# Designing a minibinder against the copper chaperone PCu(A)C

The target is PCu(A)C, a copper chaperone from Shewanella, and the sequence shown may cover just one domain of it. The binder is a helical miniprotein of 65 residues.

Target sequence: MKKCILSLLMLMASMSYSQGSELVINDAWIRAMPPSSRVVPIYLNIDNPTARERKLIGIEAEAGSIEIHQTIERDGMMYMKPVDEIVIAANDQVRLAPSGFHGMMSHFTQGVPEQGEKILLTLIFDNGAKQSTEAKVIKETLVKEVKITHVMAQ

Starting binder: QPPLPFELMMAFGKELLLSSKNPEDAIKAVEEFIKKNGLEGSRDFFMNAAENYDDFVKFFRELLQ

Structure prediction before any mutation:
Amino acid sequence: MKKCILSLLMLMASMSYSQGSELVINDAWIRAMPPSSRVVPIYLNIDNPTARERKLIGIEAEAGSIEIHQTIERDGMMYMKPVDEIVIAANDQVRLAPSGFHGMMSHFTQGVPEQGEKILLTLIFDNGAKQSTEAKVIKETLVKEVKITHVMAQ
Amino acid sequence: QPPLPFELMMAFGKELLLSSKNPEDAIKAVEEFIKKNGLEGSRDFFMNAAENYDDFVKFFRELLQ
């Protein structure tokens, strides 16, 4: 009788703890930058499969300080500005990507993150929850034709 | 559709490689790139590239191979 009660309590505690982890964070990466760069951009995806909206209010890492930024287009011009939060609607997802929202890490504690490193990121949400993910530092090697060649050399 | 700012970063790299021959020319090229693309809010990032010309040029040469 006592052994069954204890096992049930431990099981209920485990179920409650499991229910507390609600968001899916994936595809986290950092764009590698030159050794003298003062910043690196951070990208990731956040899936919210829950019925409640969440707000990402911060990202932390031992490797440096992180601000959340947004690329905005206004009157045909692009601006990058810091934002205090990113809303992830219920049953929806948000991408931190090269265009749109992204993280910006600065004030590096161990120099600029290098290709192949894995940086632990801790995401901080409005409900006080924290969730970690690893971001891989990647040097983009894809070269694409850029439609800027016809406007150069004027 | 490739996302900006990746395309913007590659366009910036090409501008540095084609338009500048030294740090002083790089400053002018970066000023024009900022103005042309409406990037005044990110000026510090792009000016960092001009101030560290050799590092950024080497980086972009490797990307554009």
């Amino acid at each position: 009788m006592k052994k069954c009660i204890l096992s049930l309590l431990m099981l209920m505690a485990s179920m409650s703890y499991s229910q507390g982890s609600e968001l899916v964070i994936n595809d986290a990466w950092i764009r590698a930058m030159p050794p003298s760069s003062r910043v690196v951009p951070i990208y990731l995806n956040i899936d919210n499969p829950t019925a409640r909206e969440r707000k990402l209010i911060g990202i932390e890492a031992e490797a440096g300080s992180i601000e959340i930024h947004q690329t905005i287009e206004r009157d045909g011009m692009m601006y990058m500005k810091p934002v205090d939060e990113i809303v992830i609607a219920a049953n929806d997802q948000v991408r931190l990507a090269p265009s749109g929202f992204h993280g910006m890490m600065s004030h590096f504690t161990q120099g600029v993150p290098e290709q192949g490193e894995k940086i632990l990121l801790t995401l901080i949400f409005d409900n006080g929850a924290k969730q970690s993910t690893e971001a891989k530092v990647i040097k983009e090697t894809l070269v694409k034709e850029v439609k800027i060649t016809h406007v150069m050399a004027q | 559709q490739p996302p900006l700012p990746f395309e913007l970063m590659m366009a910036f790299g090409k501008e540095l490689l084609l338009s500048s021959k030294n740090p002083e020319d790089a400053i002018k090229a970066v000023e024009e790139f900022i103005k042309k693309n409406g990037l005044e809010g990110s000026r510090d990032f792009f000016m960092n590239a001009a101030e560290n010309y050799d590092d950024f040029v080497k980086f972009f040469r490797e990307l554009l191979q």

The site includes the target's loop from A32 to V39, nearby strand residues such as R31 and M78, and the region around K139. The starting binder meets it with its N-terminal loop and helices 1, 3 and 4. All structures and outcomes here are a model's predictions, untested by experiment.

Each variant is made from the best design so far and compared with it.

## 1. D44E

What happens when D44, in the binder's helix 3, is lengthened to glutamate? The mutation is predicted to be tolerated, with no clear gain, so the starting design stays. D44 makes a hydrogen bond involving backbone with target R38. The variant cannot be placed confidently, so the fate of that bond is unknown.

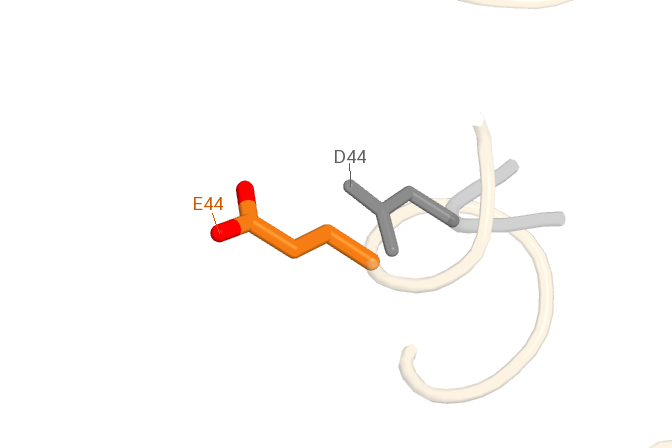
D44E, with no target residue near enough to draw; close-ups show the old side chain in gray, the new in orange and target residues in blue. Only one of the repeated predictions is pictured each time, with dashes for its possible hydrogen bonds; the text goes by what most predictions agree on, which may be fewer bonds.

## 2. P2E

Does glutamate suit position 2 of the binder's N-terminal loop? P2E is expected to enhance affinity greatly and becomes the best design so far. The proline has no stable contact, whereas E2 forms a salt bridge with target R74 and lies against Y79, M80 and K81.

The pose shifts too. Binder P3 gains a backbone-to-backbone hydrogen bond with target M80, binder P5 reaches Y79 and binder F6 reaches M33, while binder M9 leaves R31. The charge pair probably anchors the loop alongside the target strand.

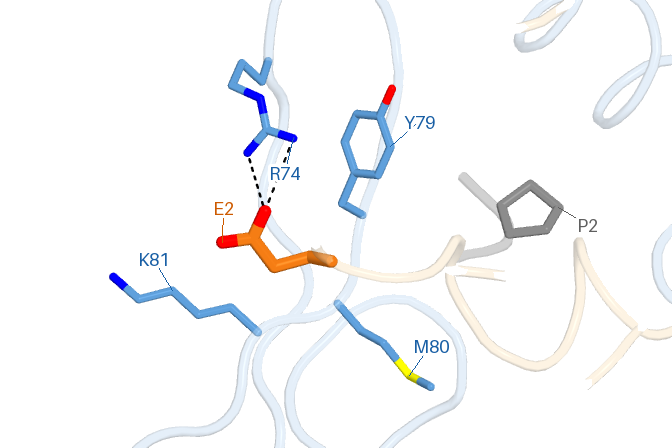
P2E beside target R74, Y79, M80 and K81, with the old binder laid onto the new pose.

## 3. N37K

What does a lysine do at position 37, in the binder's helix 2? N37K is predicted to be neutral and is not kept. The asparagine only grazes target M152, and the lysine only grazes M152 and Q154. This position seems too peripheral for the added charge to matter.

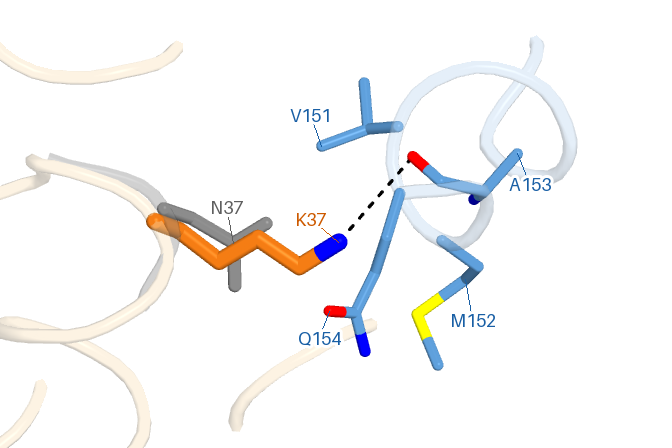
N37K near target V151, M152, A153 and Q154.

## 4. F6H

Can histidine stand in for F6 in the binder's helix 1? The variant is a much poorer predicted binder and is dropped. F6 rests against target R31 and the hydrophobic group of M33, V39, P41 and M104. With histidine, no reliable pose emerges. A smaller, more polar ring is probably a poor match for this greasy surface.

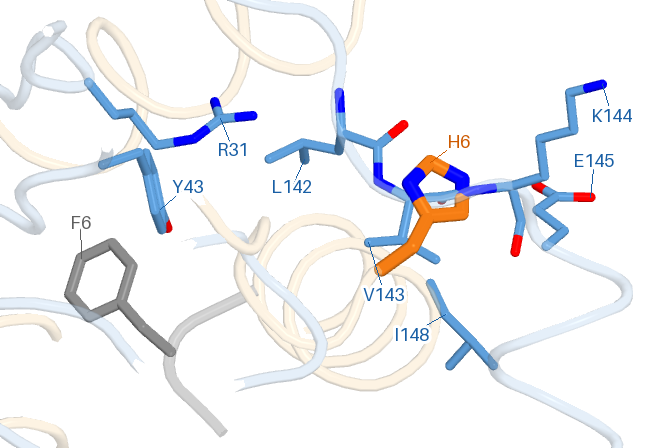
F6H laid onto the earlier pose, with target R31, Y43, L142, V143, K144, E145 and I148.

## 5. E7Q, K14F and N48S

How does the binder fare with E7Q and K14F in helix 1 and N48S in helix 3? The set is predicted to be severely damaging and is discarded. Beforehand, E7 makes a salt bridge with target R31 and a hydrogen bond with Y43, and touches P98. Binder K14 lies against target L142, and binder N48 bonds to the backbone of target S36 while touching R38.

The variant's placement is uncertain. Glutamine cannot keep the charge pair and serine may be too short to reach the loop, but no single mutation can be blamed.

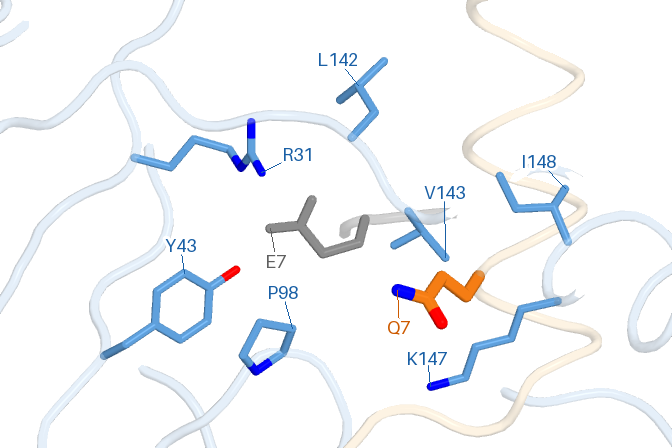
E7Q laid onto the earlier pose, with target R31, Y43, P98, L142, V143, K147 and I148.

## 6. L8I, D55I and F59V

What about L8I in the binder's helix 1, with D55I and F59V in helix 4? This variant is expected to reduce affinity sharply and is set aside. L8 only brushes target V151, but D55 hydrogen-bonds to target S36, and F59 covers target A32, M33, P34 and K139.

The model finds no dependable pose. Isoleucine cannot make the side-chain bond, valine covers less surface than phenylalanine, and all the new residues are β-branched, which helices tend to disfavor. Any of these could contribute.

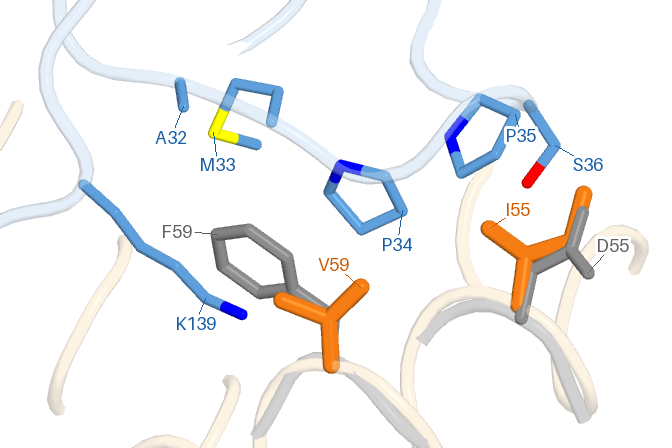
F59V and D55I laid onto the earlier pose, with target A32, M33, P34, P35, S36 and K139.

## 7. E2D, F6W and F45Y

What follows from the chemically conservative binder mutations E2D, F6W and F45Y? Together they give a far poorer predicted binder, which is not kept. D2 retains the salt bridge with target R74 but loses M80. W6 keeps the hydrophobic partners of F6 but leaves target R31, and binder E7 also loses its packing on R31. In helix 3, Y45 no longer holds the contact F45 has with target M33. These scattered losses may add up, though their shares are unknown.

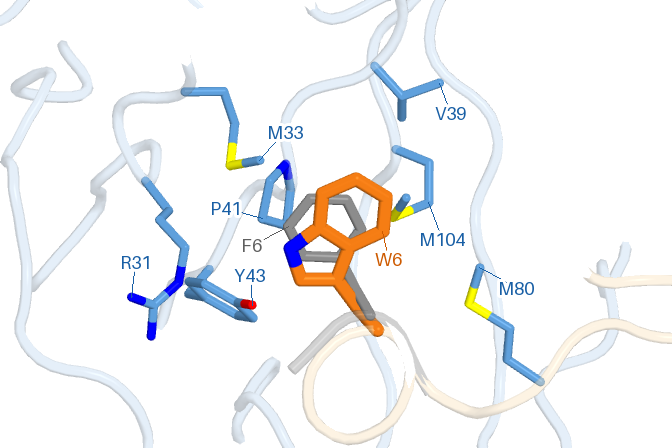
F6W among target R31, M33, V39, P41, Y43, M80 and M104.

## 8. F56L

Can leucine replace F56 in the binder's helix 4? F56L is predicted to be highly damaging, so phenylalanine stays. The ring lies against target P34, S36 and S37, whereas the leucine variant has no trustworthy pose. Hydrophobicity alone seems insufficient: a broad, flat ring may fit this loop better or help brace the binder's own helices.

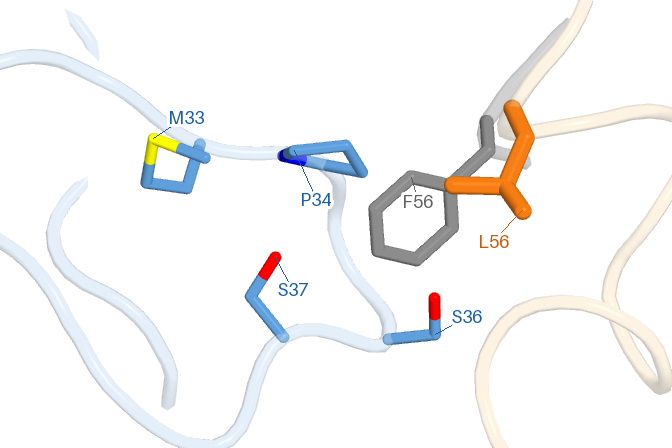
F56L beside target M33, P34, S36 and S37.

## 9. P5A, M10F and A11K

How do P5A in the binder's N-terminal loop and M10F and A11K in helix 1 work together? The variant is a better predicted binder and becomes the best design so far, carrying E2 with it.

P5 touches target M78 and Y79. A5 keeps M78 and adds a backbone-to-backbone hydrogen bond with it, plausibly because alanine has the amide hydrogen that proline lacks. F10 keeps the methionine's contact with target M33 and trades L142 for R31. K11 only skims target I148, against which A11 packs.

Elsewhere, binder E2 gains target I72, binder L4 gains M77 and Y79, and binder K14 loses L142. Closer pairing with the strand is an attractive explanation, but the credit belongs to the set.

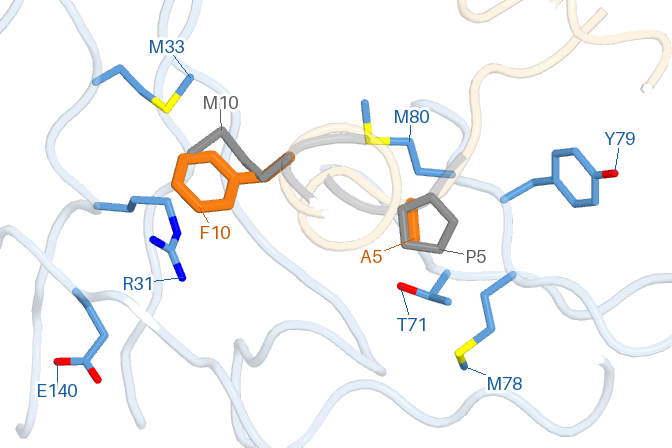
P5A and M10F with target R31, M33, T71, M78, Y79, M80 and E140.

## 10. E7S

What if E7 in the binder's helix 1 is shortened to serine? E7S is expected to reduce affinity greatly and is dropped. E7 pairs with target R31, hydrogen-bonds to Y43, and now lies against P98, V143 and V146. Serine manages only a faint touch on P98.

The pose shifts: binder E2, L4 and F6 lose target I72, M77 and V39 respectively, although binder F45 picks up V39. Glutamate's reach and charge appear to hold the surrounding interface in register.

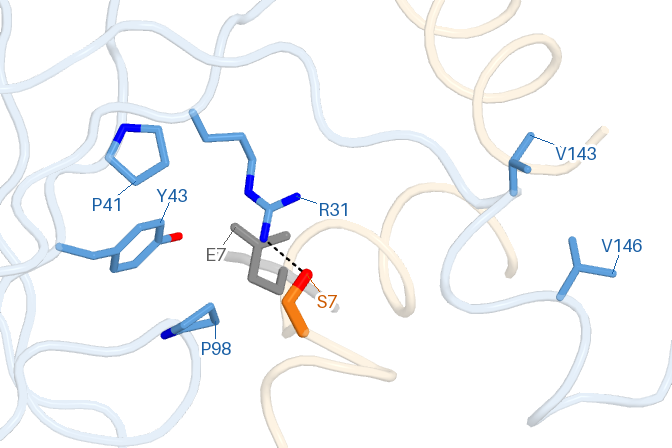
E7S with target R31, P41, Y43, P98, V143 and V146.

## 11. E62D

Does it matter if E62, in the binder's helix 4, becomes aspartate? E62D is predicted to be tolerated, with no real change, and E62 is retained. The salt bridge with target K139 dwindles to a marginal contact with the shorter acid. This charge pair evidently adds little, perhaps because it is exposed to water.

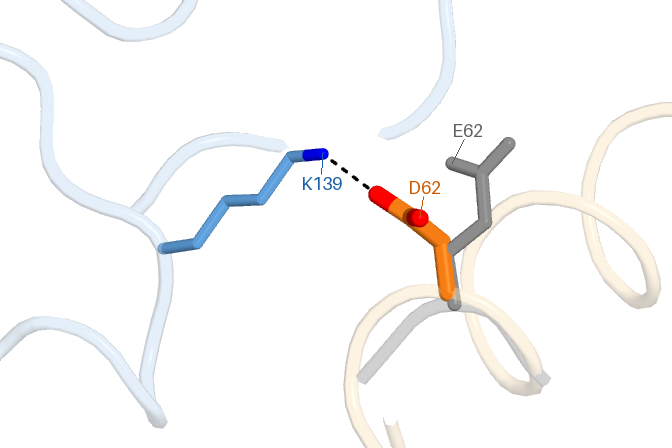
E62D beside target K139.

## 12. E2P, F10A and D55E

What comes of restoring the binder's P2 alongside F10A and D55E? The combination is predicted to be very damaging and is not carried forward. P2 loses the glutamate's contacts with target I72, R74 and M80, and A10 loses the ring's contacts with R31 and M33. E55 preserves the hydrogen bonds to target S36 and adds a contact with P34.

The pose changes. Binder P3 loses its backbone bond with target M80, binder L4 moves from M77 to E73, and binder F6 gains L142 and E145. Variant 2 makes the loss of E2 a likely cause, though the other mutations may contribute.

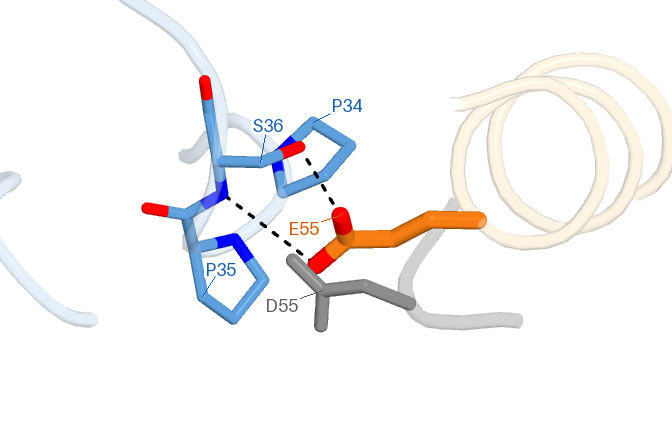
D55E with target P34, P35 and S36.

## 13. F6D, N52K and F56Y

How does the binder respond to F6D, with N52K in the loop before helix 4 and F56Y within that helix? The variant is a much poorer predicted binder and is discarded. D6 gives up the hydrophobic patch on the target and hydrogen-bonds to Y43, while binder E7 loses its own bond to Y43 and binder L8 leaves target M77. K52 touches target S36 as the asparagine does, and Y56 keeps P34 and S37 but loses S36. Leaving the patch uncovered is a plausible cost, in line with F6H, but it is not isolated here.

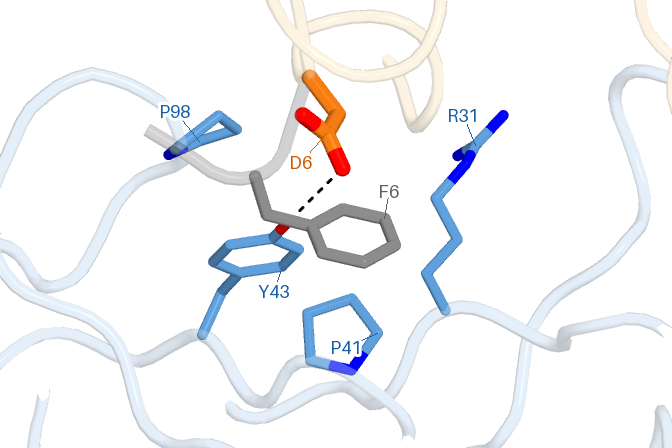
F6D with target R31, P41, Y43 and P98, the old binder laid onto the new pose.

## 14. E2Q, D55N and F56M

What happens when the binder's E2 and D55 become amides and F56 becomes methionine? These mutations are expected to reduce affinity steeply and are not kept. No pose can be assigned with confidence. Q2 lacks the charge that pairs with target R74, N55 may bond differently to target S36, and M56 offers no ring to target P34. Earlier variants make positions 2 and 56 the likelier culprits.

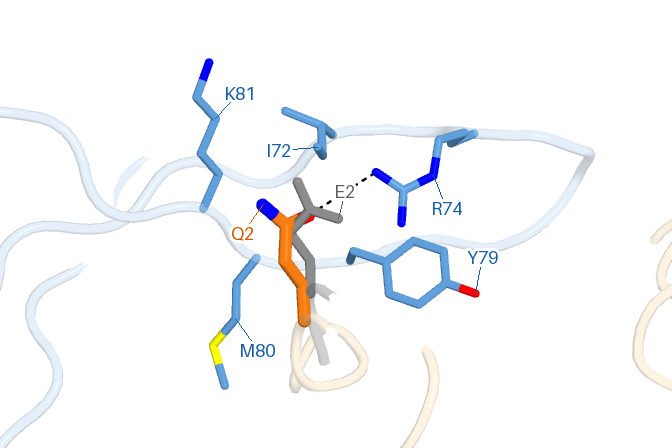
E2Q near target I72, R74, Y79, M80 and K81.

## 15. E7W

Can a large aromatic take the place of the binder's E7? E7W is predicted to be strongly damaging, and glutamate stays. The bonds to target R31 and Y43 disappear, along with the surrounding packing, and tryptophan merely brushes target M78.

The pose shifts, with binder E2, L4 and F6 again losing target I72, M77 and V39, while binder L63 gains L142. Since both small and large replacements fare poorly, the acidic group is probably what matters.

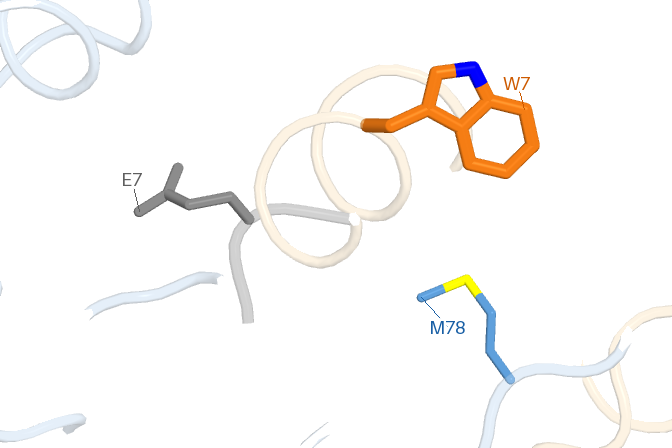
W7 of the E7W variant near target M78, with the old binder laid onto the new pose.

## 16. A5P, K14R and K36E

What is the effect of restoring the binder's P5, with K14R in helix 1 and K36E in helix 2? The result is a far poorer predicted binder, with an uncertain pose, and is set aside. K14 only grazes target T141, and K36 only grazes target A153 and Q154, whereas A5 bonds to the backbone of target M78. Proline may prevent that bond, but earlier designs bind with P5 in the model, so it may not explain the whole drop.

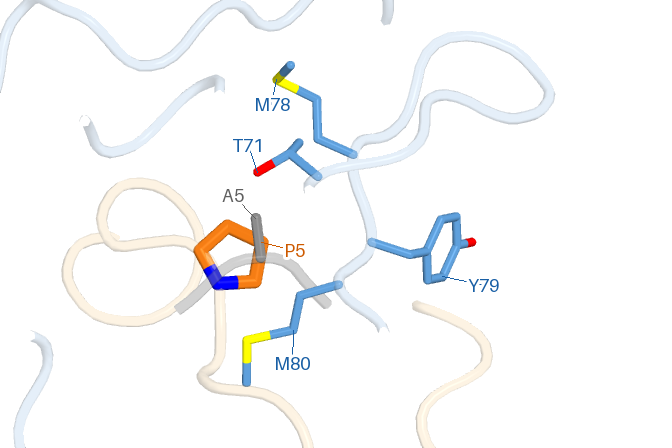
A5P laid onto the earlier pose, with target T71, M78, Y79 and M80.

## 17. L8F, D55L and L63F

How do the binder mutations L8F, D55L and L63F fare? They are expected to reduce affinity and are not adopted. F8 keeps target M77 and M78 but loses V146 and I148. L55 gives up the hydrogen bonds to target S36 and scarcely meets the loop. F63 extends from target K139 to E140 and T141, while binder E2 loses target I72 and binder F56 loses S36. The added surface at position 63 apparently fails to offset the losses.

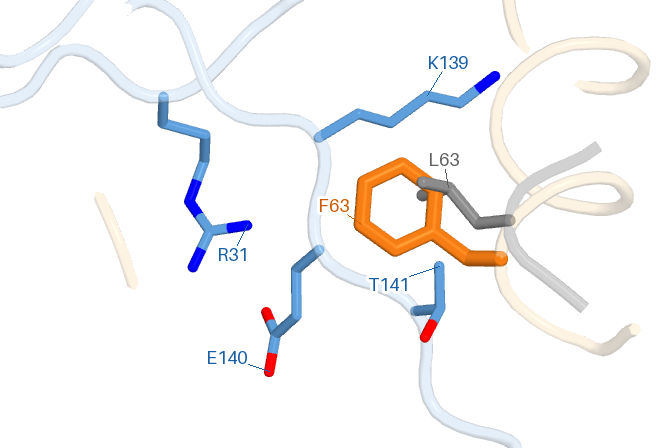
L63F with target R31, K139, E140 and T141.

## The best design

Variant 9 is the overall best, carrying P2E, P5A, M10F and A11K. It is a far better predicted binder than the starting design, and its interface is modelled with confidence.

Final binder: QEPLAFELMFKFGKELLLSSKNPEDAIKAVEEFIKKNGLEGSRDFFMNAAENYDDFVKFFRELLQ

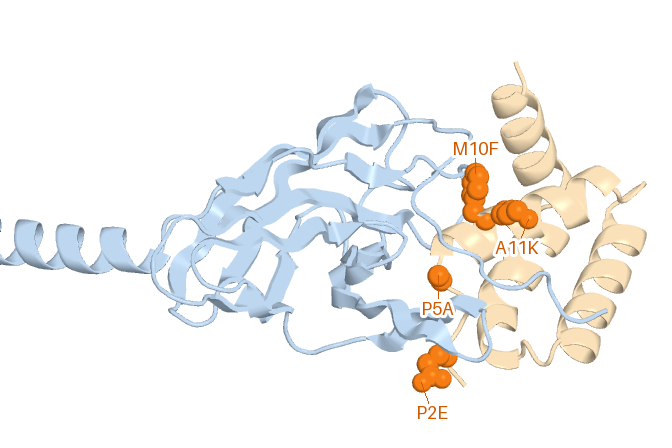
The final complex, with the target in pale blue, the binder in pale orange and side chains that differ from the start as orange spheres.

## What this target wants

The predictions favor an N-terminal loop running along the target strand, with glutamate at binder position 2 to pair with R74, and backbone bonds from binder positions 3 and 5 to M80 and M78. In helix 1, they favor phenylalanine at 6 on the target's M33, V39, P41 and M104 patch, and glutamate at 7 to engage R31 and Y43. In helix 4, they favor phenylalanine at 56 against the target loop around P34. Single mutations support the choices at 2, 6, 7 and 56.

Evidence from combined mutations is less certain, but points to alanine at binder position 5, leucine at 8, phenylalanine at 10 and 59, and a side chain at 55 that can hydrogen-bond to target S36. Binder positions 37 and 62 appear forgiving of the changes tried, as does 44 with more doubt.

The predictions argue against removing the acids at binder positions 2 and 7, putting polar residues at 6, or giving up the ring at 56, even for another hydrophobic side chain.